Changing an antibody against a response regulator, candidate by candidate

The target is a DNA-binding response regulator from Alphaproteobacteria: MRILIADDHDLVLDAVRSLLEHELPDADISVARNGDDLRTSLATQDPEFDLALIDLRMPGITGVQDIKDLIAEFPEQRFAILSGVAGQMEIAALMESGARGFIPKTMPGDGLVAAVRLILAGQVFTPTQSETDSGADGAALTPREREVLFCLQRGESNKQIARVLDIQETTVKLHLRSLALKLEARNRTEVVVKAIQSGLIA

The starting antibody Fv, numbered sequentially along each chain: VH: EVQLQESGPGLAKPSQTLSLTCSVTGSTLTGDEINWIRKFPGNKLEYMGYIDYDGDTYYNPSLKSQISITRDTSKNHYYLQLNSVTTEDTATYYCAREDEDSIYDEVWGTGTTVTVSS VL: DIVLTQSPASLPVSLGQRATISCRASKSLEYEGLVMLHWYQQKPGQPPKPLIYLGKGLASGVPARFSGSGSGTDFTLNIHPVEEEDAATYYCQHESDYLWTFGGGTKLEIK

Folding the sequences together gives this model.
């Protein structure tokens, strides 16, 4: 069984390697500390690794797009993400790109080993998520963004929204900008129109 | 299309009051939301303050005792006043416009350079 | 109150390579599901221009070779592949409480 771990933090690499060698004694663990070494290891391994565990943030890998590119470059390779922090949108995008799992670095060691075993057995692993975000298919809006969106539908100005929600006007502007990015909208009217078209509001 | 142009004296002496104008054209709103930013000779940027479409002002605390931002909505002009300048106020001064209706329509002027020296 | 530290201060890069610019905040820039960090580009003789909003959202007209990532206190701007027109100074910027705070800038130079 061949496993690759890609991370630029020596303490993380040593800890994960030691844990997997102890709990999976038949595992042959390889390491990469940057995107160039990672790609070299993936390109030269024949047959491919049974699993590649990739940090989301290291030299040469800086986010979801780099992982998407990597999966497309090595379509026969099984990938999972081992990372400290990621938002629900990032995790969803990684899984849609073909990643077989997302394992938080904060996970206890026995949980990490269990997740690896599940992925090697052909299952998909993701961390448990809050139920409040799972019911809105399409764009994953935060509760505050939904409140702002409702106010926009009523035709309220940024100052009116700020008073209704008891937040600063500058905060309203940032939530509106986040809505616009998520809905690919250029102005307040397009935000509302695209939200209706996406079924986020009536 | 919205365009912004700063104007000012070019040269000022220490202890004087610096007065700059931001002229806004092509706007469809009555009164724009205008930010003032300056760039020092070492390429460091500093936010100075903001006037919103209602005329309310918000200043960088580091400048609060020296700065005043005002407007004349009939001319669509916005004014920056900085009191008691020193050579450390030598910079290129920019105004930048935001629009409540157009989320990504952040437009900057070309800047005006002010040198403060004896 | 918030300090943004950019590195490197100067970044020479060859055409077609990847440029990576780091911005580190003195405290978390995450607030109510927002990443309150933006990126600006300033070419010589021009005003600053918005490049990336809210950590990763491309501003209008910005090509896909630009990307932003990061969370908490650590943020990254990537340019891949680097093109001749990308020679500029890049700033990270935080927006909160009616104030903008800028990083010290990173000058990208084409070798």

All structures and shifts in binding here are computed, not measured.

Q: What does VH D52E/E100H do to the starting design?

A: Predicted affinity decreases. In CDR-H2, E52 keeps the salt bridge to target K159. In CDR-H3, E100 packed against target S157, N158 and R188 and hydrogen-bonded to N158, whereas histidine only brushes them, which is the likelier cost.

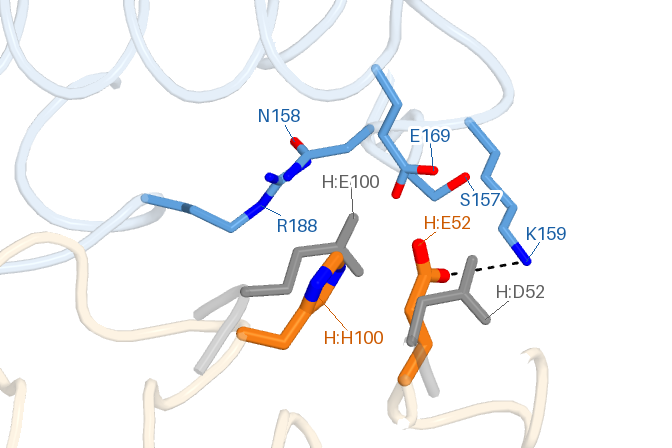
VH D52E/E100H near target N158, K159 and R188, with old side chains gray, new ones orange and the target blue. Here and below, any dashes link polar atoms that lie close in one sampled model; only those that persist from model to model count as bonds in the text.

Q: How does VL G57R/E95L fare?

A: It is predicted to bind far more weakly. In CDR-L3, L95 trades a salt bridge with target R177 for packing on T170 and L174. In CDR-L2, R57 settles against target L181, and VL L54 loses that contact. Either change could be responsible.

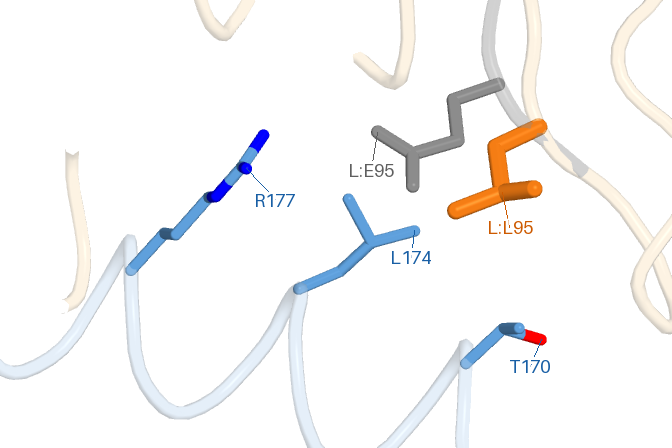
VL E95L with target T170, L174 and R177.

Q: What about VH D101E/Y104L, both in CDR-H3?

A: Predicted affinity increases, making this the running best. The longer E101 keeps a backbone hydrogen bond with target R188 and adds hydrogen bonds to T189. L104 gives up tyrosine's hydrogen bond to the target L181 backbone but packs along helical R177, A180 and L181, a largely nonpolar surface that plausibly suits leucine. The credit cannot be divided.

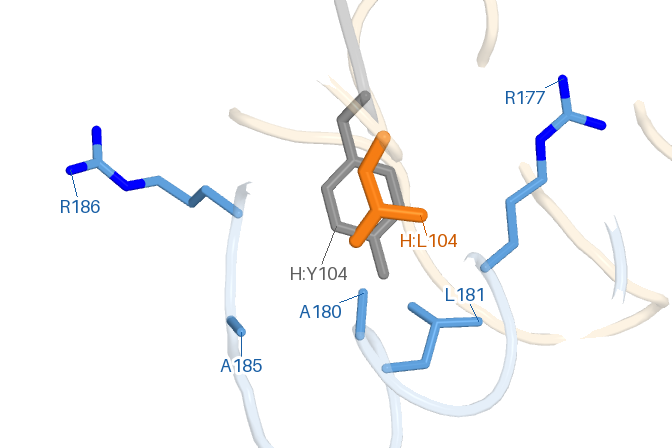
VH Y104L beside target R177, A180 and L181.

Q: What happens with VH D52S and VL E95D?

A: The candidate is predicted to bind more weakly. D95 still pairs with target R177, but the short, neutral S52 loses the salt bridge to K159. That may be the cost, along with hydrogen bonds lost from CDR-L3 to target Q168 and E169.

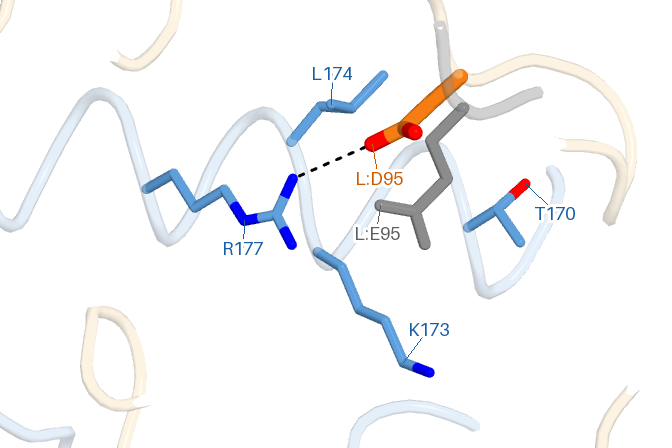
VL E95D with target K173 and R177.

Q: And VL Y31Q/L58V?

A: Predicted affinity stays about level, so neither change is kept. In CDR-L1, Q31 gives up tyrosine's packing on target T171, apparently a dispensable contact. In CDR-L2, either side chain at 58 only grazes target L181.

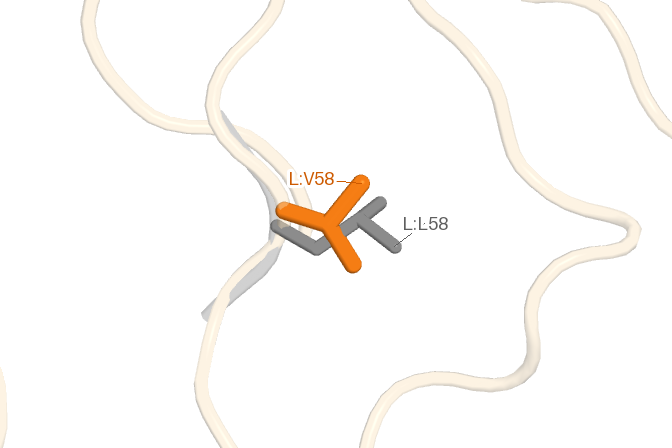
VL L58V, with no target residue close enough to draw.

Q: What comes of VH Y50E/E101L?

A: Predicted affinity decreases sharply. L101 keeps the backbone bond to target R188, but its nonpolar side chain cannot hydrogen-bond to T189. In CDR-H2, Y50 lay at the fringe of target E169 and K173, and E50 makes no lasting contact. Extra negative charge near target E169 might also hurt.

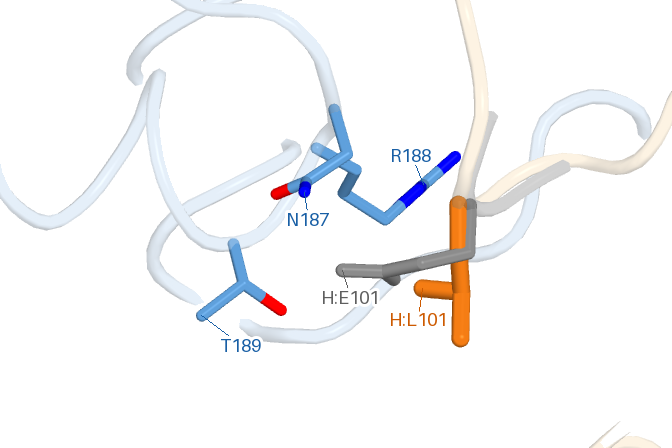
VH E101L beside target N187, R188 and T189.

Q: How does CDR-H3 respond to VH I103L/L104W?

A: The design is predicted to bind more weakly. L103 loses isoleucine's packing on target R177 and A180. W104 reaches further, to target A185 and R186, but VH E33 loses its salt bridge to K173. The new shapes may shift how the antibody sits.

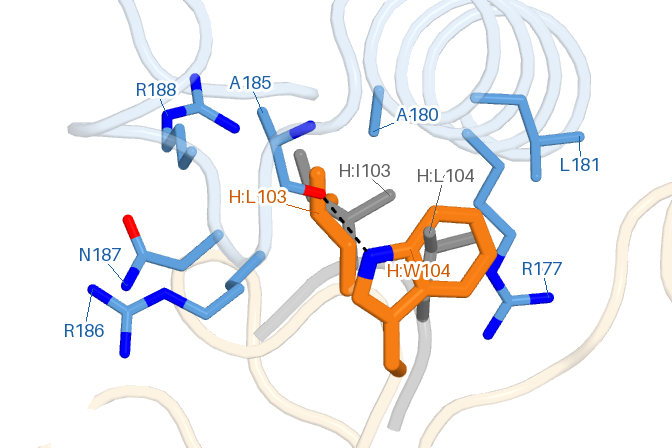
VH I103L/L104W among target R177, A180, L181 and R186.

Q: What is the effect of VH Y50Q with VL D97H?

A: Predicted binding hardly moves, and the running best stands. In CDR-L3, H97 replaces hydrogen bonds to target Q168 and T170 with packing on Q168. Q50 has no lasting contact, suggesting that losing the tyrosine alone does not explain the earlier drop with VH Y50E/E101L.

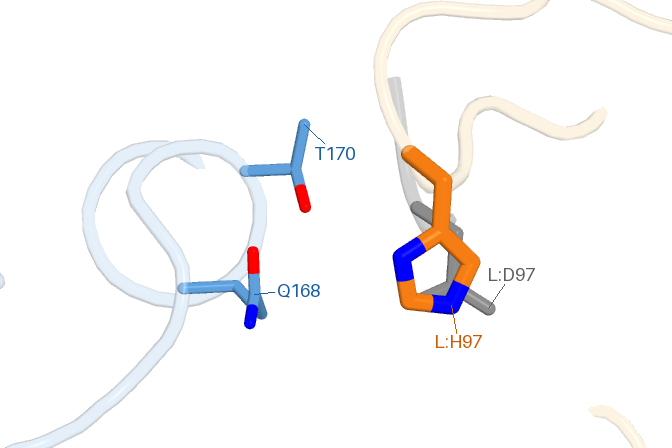
VL D97H next to target Q168 and T170.

Q: Where do VH I103A and VL Y98T lead?

A: Predicted affinity decreases. I103 nestled among target L176, R177, A180, N187 and R188, while alanine packs only on L176. In CDR-L3, T98 loses tyrosine's contacts with target E169 and T170. Both smaller side chains probably leave useful surface uncovered.

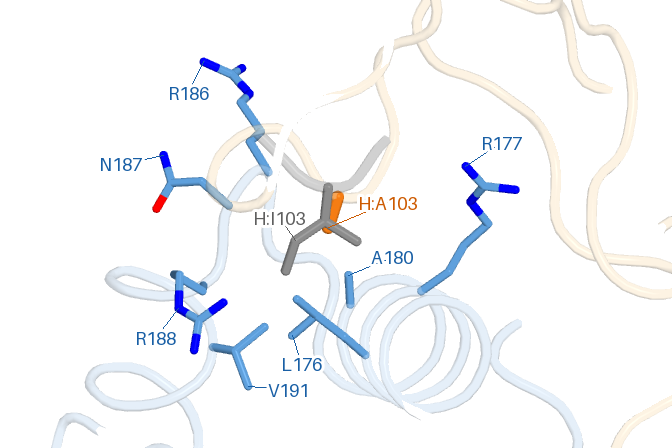
VH I103A facing target L176, R177, A180 and R188.

Q: What if two acids are shortened, with VH E100D/E101D?

A: This candidate is predicted to bind more weakly. D100 still forms a salt bridge with target R188 and hydrogen-bonds to N158, but stops packing on S157 and N158. D101 loses its bonds to target R188 and T189. With charge unchanged, reach seems to matter in at least one position.

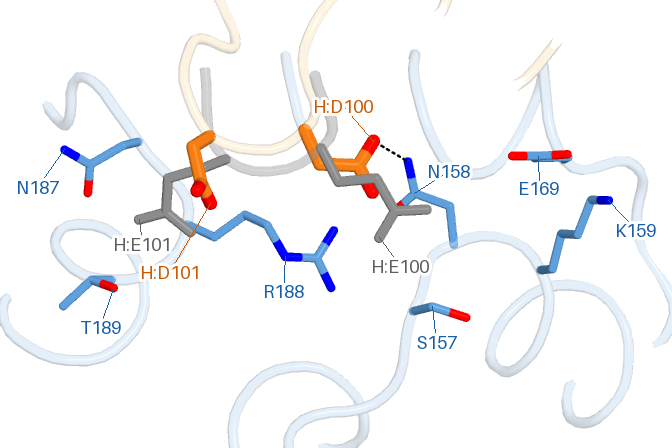
VH E100D/E101D near target N158, R188 and T189.

Q: How about VH D56V/E100Y?

A: Predicted affinity decreases. In CDR-H2, V56 gives up a salt bridge to target K159. Y100 packs on target S157 and R188 but loses glutamate's salt bridge to R188 and hydrogen bond to N158. Nonpolar bulk appears a poor substitute for acids beside these basic residues.

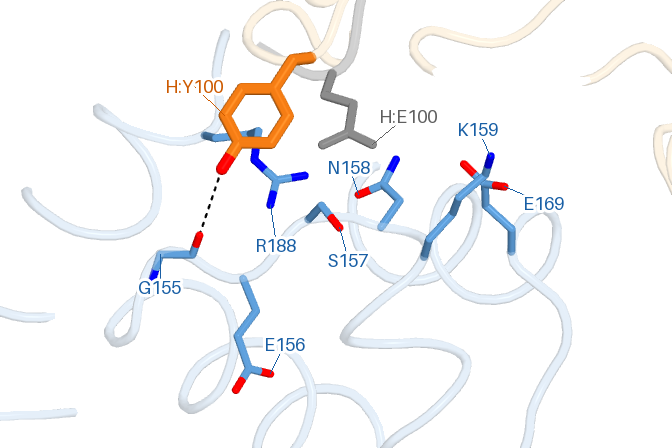
VH E100Y with target S157, N158 and R188.

Q: What does VL M36A/E95T do?

A: It is predicted to bind more tightly and becomes the running best. In CDR-L1, A36 still packs on target L174, while T95 exchanges the R177 salt bridge for packing on T170. VL E32, L34 and L54 gain packing on target H175, S178 and L181, respectively. Smaller side chains may let VL settle closer to this helix, though neither change is tested alone.

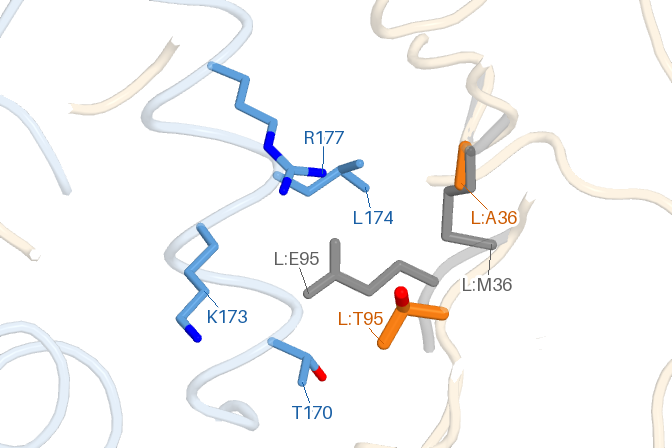
VL M36A/E95T facing target T170, L174 and R177.

Q: What follows from VH D52Y and VL L54R?

A: Predicted affinity decreases steeply. Y52 cannot form the salt bridge to target K159. In CDR-L2, L54 packed on target L174, R177, S178 and L181. Arginine loses L181 and brings a positive charge beside R177, where repulsion is plausible.

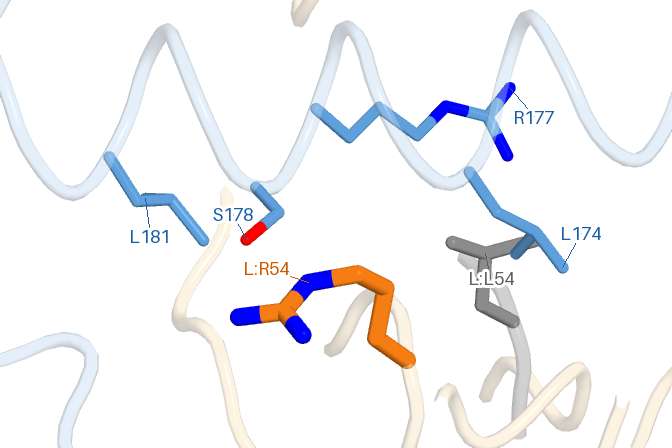
VL L54R against target L174, R177, S178 and L181.

Q: And VH E98T with VL Y31H?

A: Predicted affinity is essentially unchanged, and neither change carries forward. In CDR-H3, T98 loses salt bridges to target K173 and R177, while H31 adds a hydrogen bond to T171 and packing on L174. The effects may cancel, or both may be small.

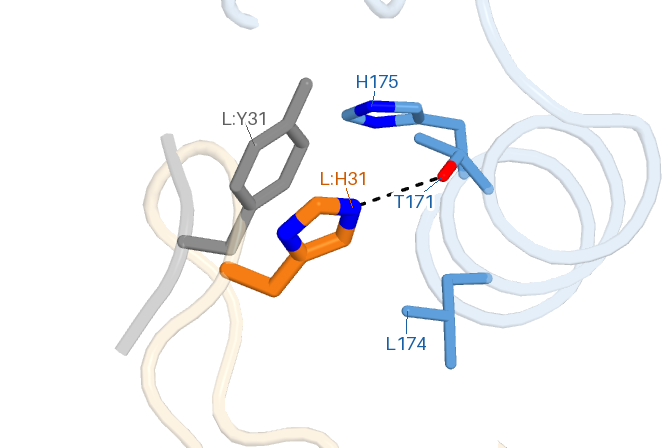
VL Y31H beside target T171, L174 and H175.

Q: What about VH E101D with VL A59L?

A: The design is predicted to bind more tightly, giving a new running best. D101, the starting residue, keeps the backbone bond to target R188 but loses the bonds to T189. In CDR-L2, L59 just brushes target L181, which alanine did not steadily reach. VH E100 gains a hydrogen bond to target N158, but the contacts do not clearly explain the improvement.

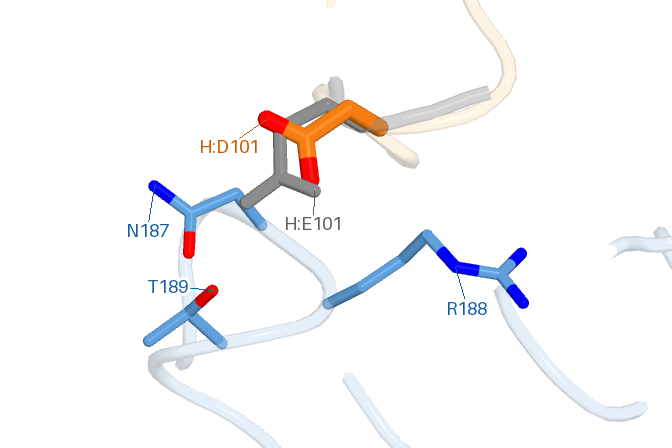
VH E101D near target N187, R188 and T189.

Q: How does VL Y31V/K56S fare?

A: Predicted binding is much the same, so the running best stays. V31 packs on target T171 and L174, where tyrosine no longer held a contact, while VH E100 loses some contact with S157 and N158. In CDR-L2, neither residue at 56 engages the target.

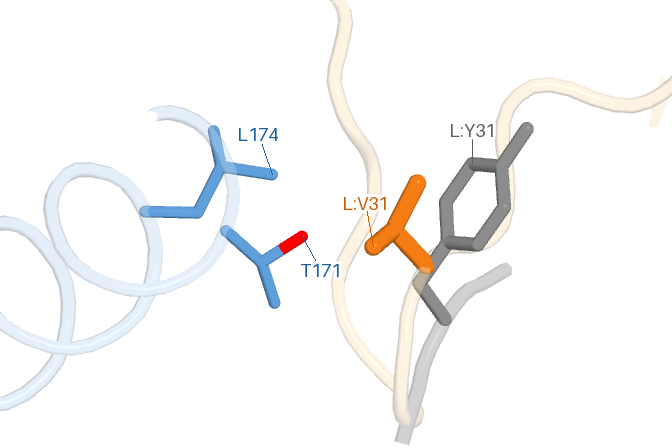
VL Y31V next to target T171 and L174.

The best design overall carries VH Y104L and VL M36A/A59L/E95T, with VH 101 back to aspartate. It is predicted to bind far more tightly than the start: VH: EVQLQESGPGLAKPSQTLSLTCSVTGSTLTGDEINWIRKFPGNKLEYMGYIDYDGDTYYNPSLKSQISITRDTSKNHYYLQLNSVTTEDTATYYCAREDEDSILDEVWGTGTTVTVSS VL: DIVLTQSPASLPVSLGQRATISCRASKSLEYEGLVALHWYQQKPGQPPKPLIYLGKGLLSGVPARFSGSGSGTDFTLNIHPVEEEDAATYYCQHTSDYLWTFGGGTKLEIK

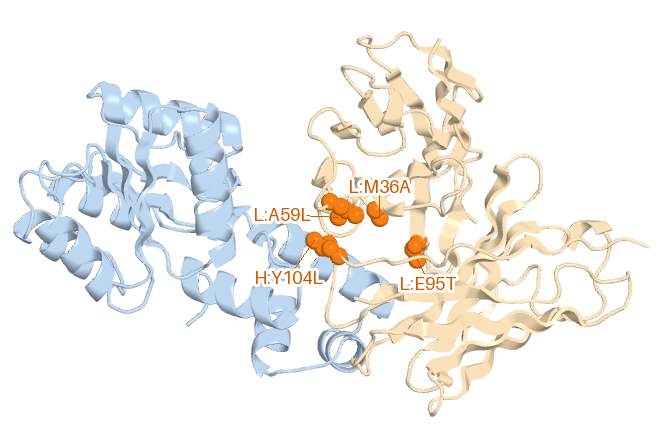
The final complex, with the target pale blue, the antibody pale orange and changed side chains as orange spheres.

The predictions favor acids facing this target's basic residues. VH D52, D54 and D56 surround target K159, VH E33 pairs with K173, and VL E32 pairs with R144. At VH 100, beside target N158 and R188, they favor glutamate, since every candidate replacing it lost predicted affinity. VH 101 holds target R188 through its backbone and can be either acid, depending on context. Not every salt bridge seems essential, as those from VL E95 and VH E98 could be traded away.

Along the target helix from L174 to L181, the predictions favor well-fitted nonpolar side chains: isoleucine at VH 103, leucine at VH 104 and VL 54, and the small pair VL A36 and T95 nearby. VL 31 tolerates variety. They argue against removing the acids around target K159, adding arginine to CDR-L2 near the helix, and shrinking VH 103 or enlarging VH 104 to tryptophan. Because changes came in pairs, each preference for a single position remains an inference.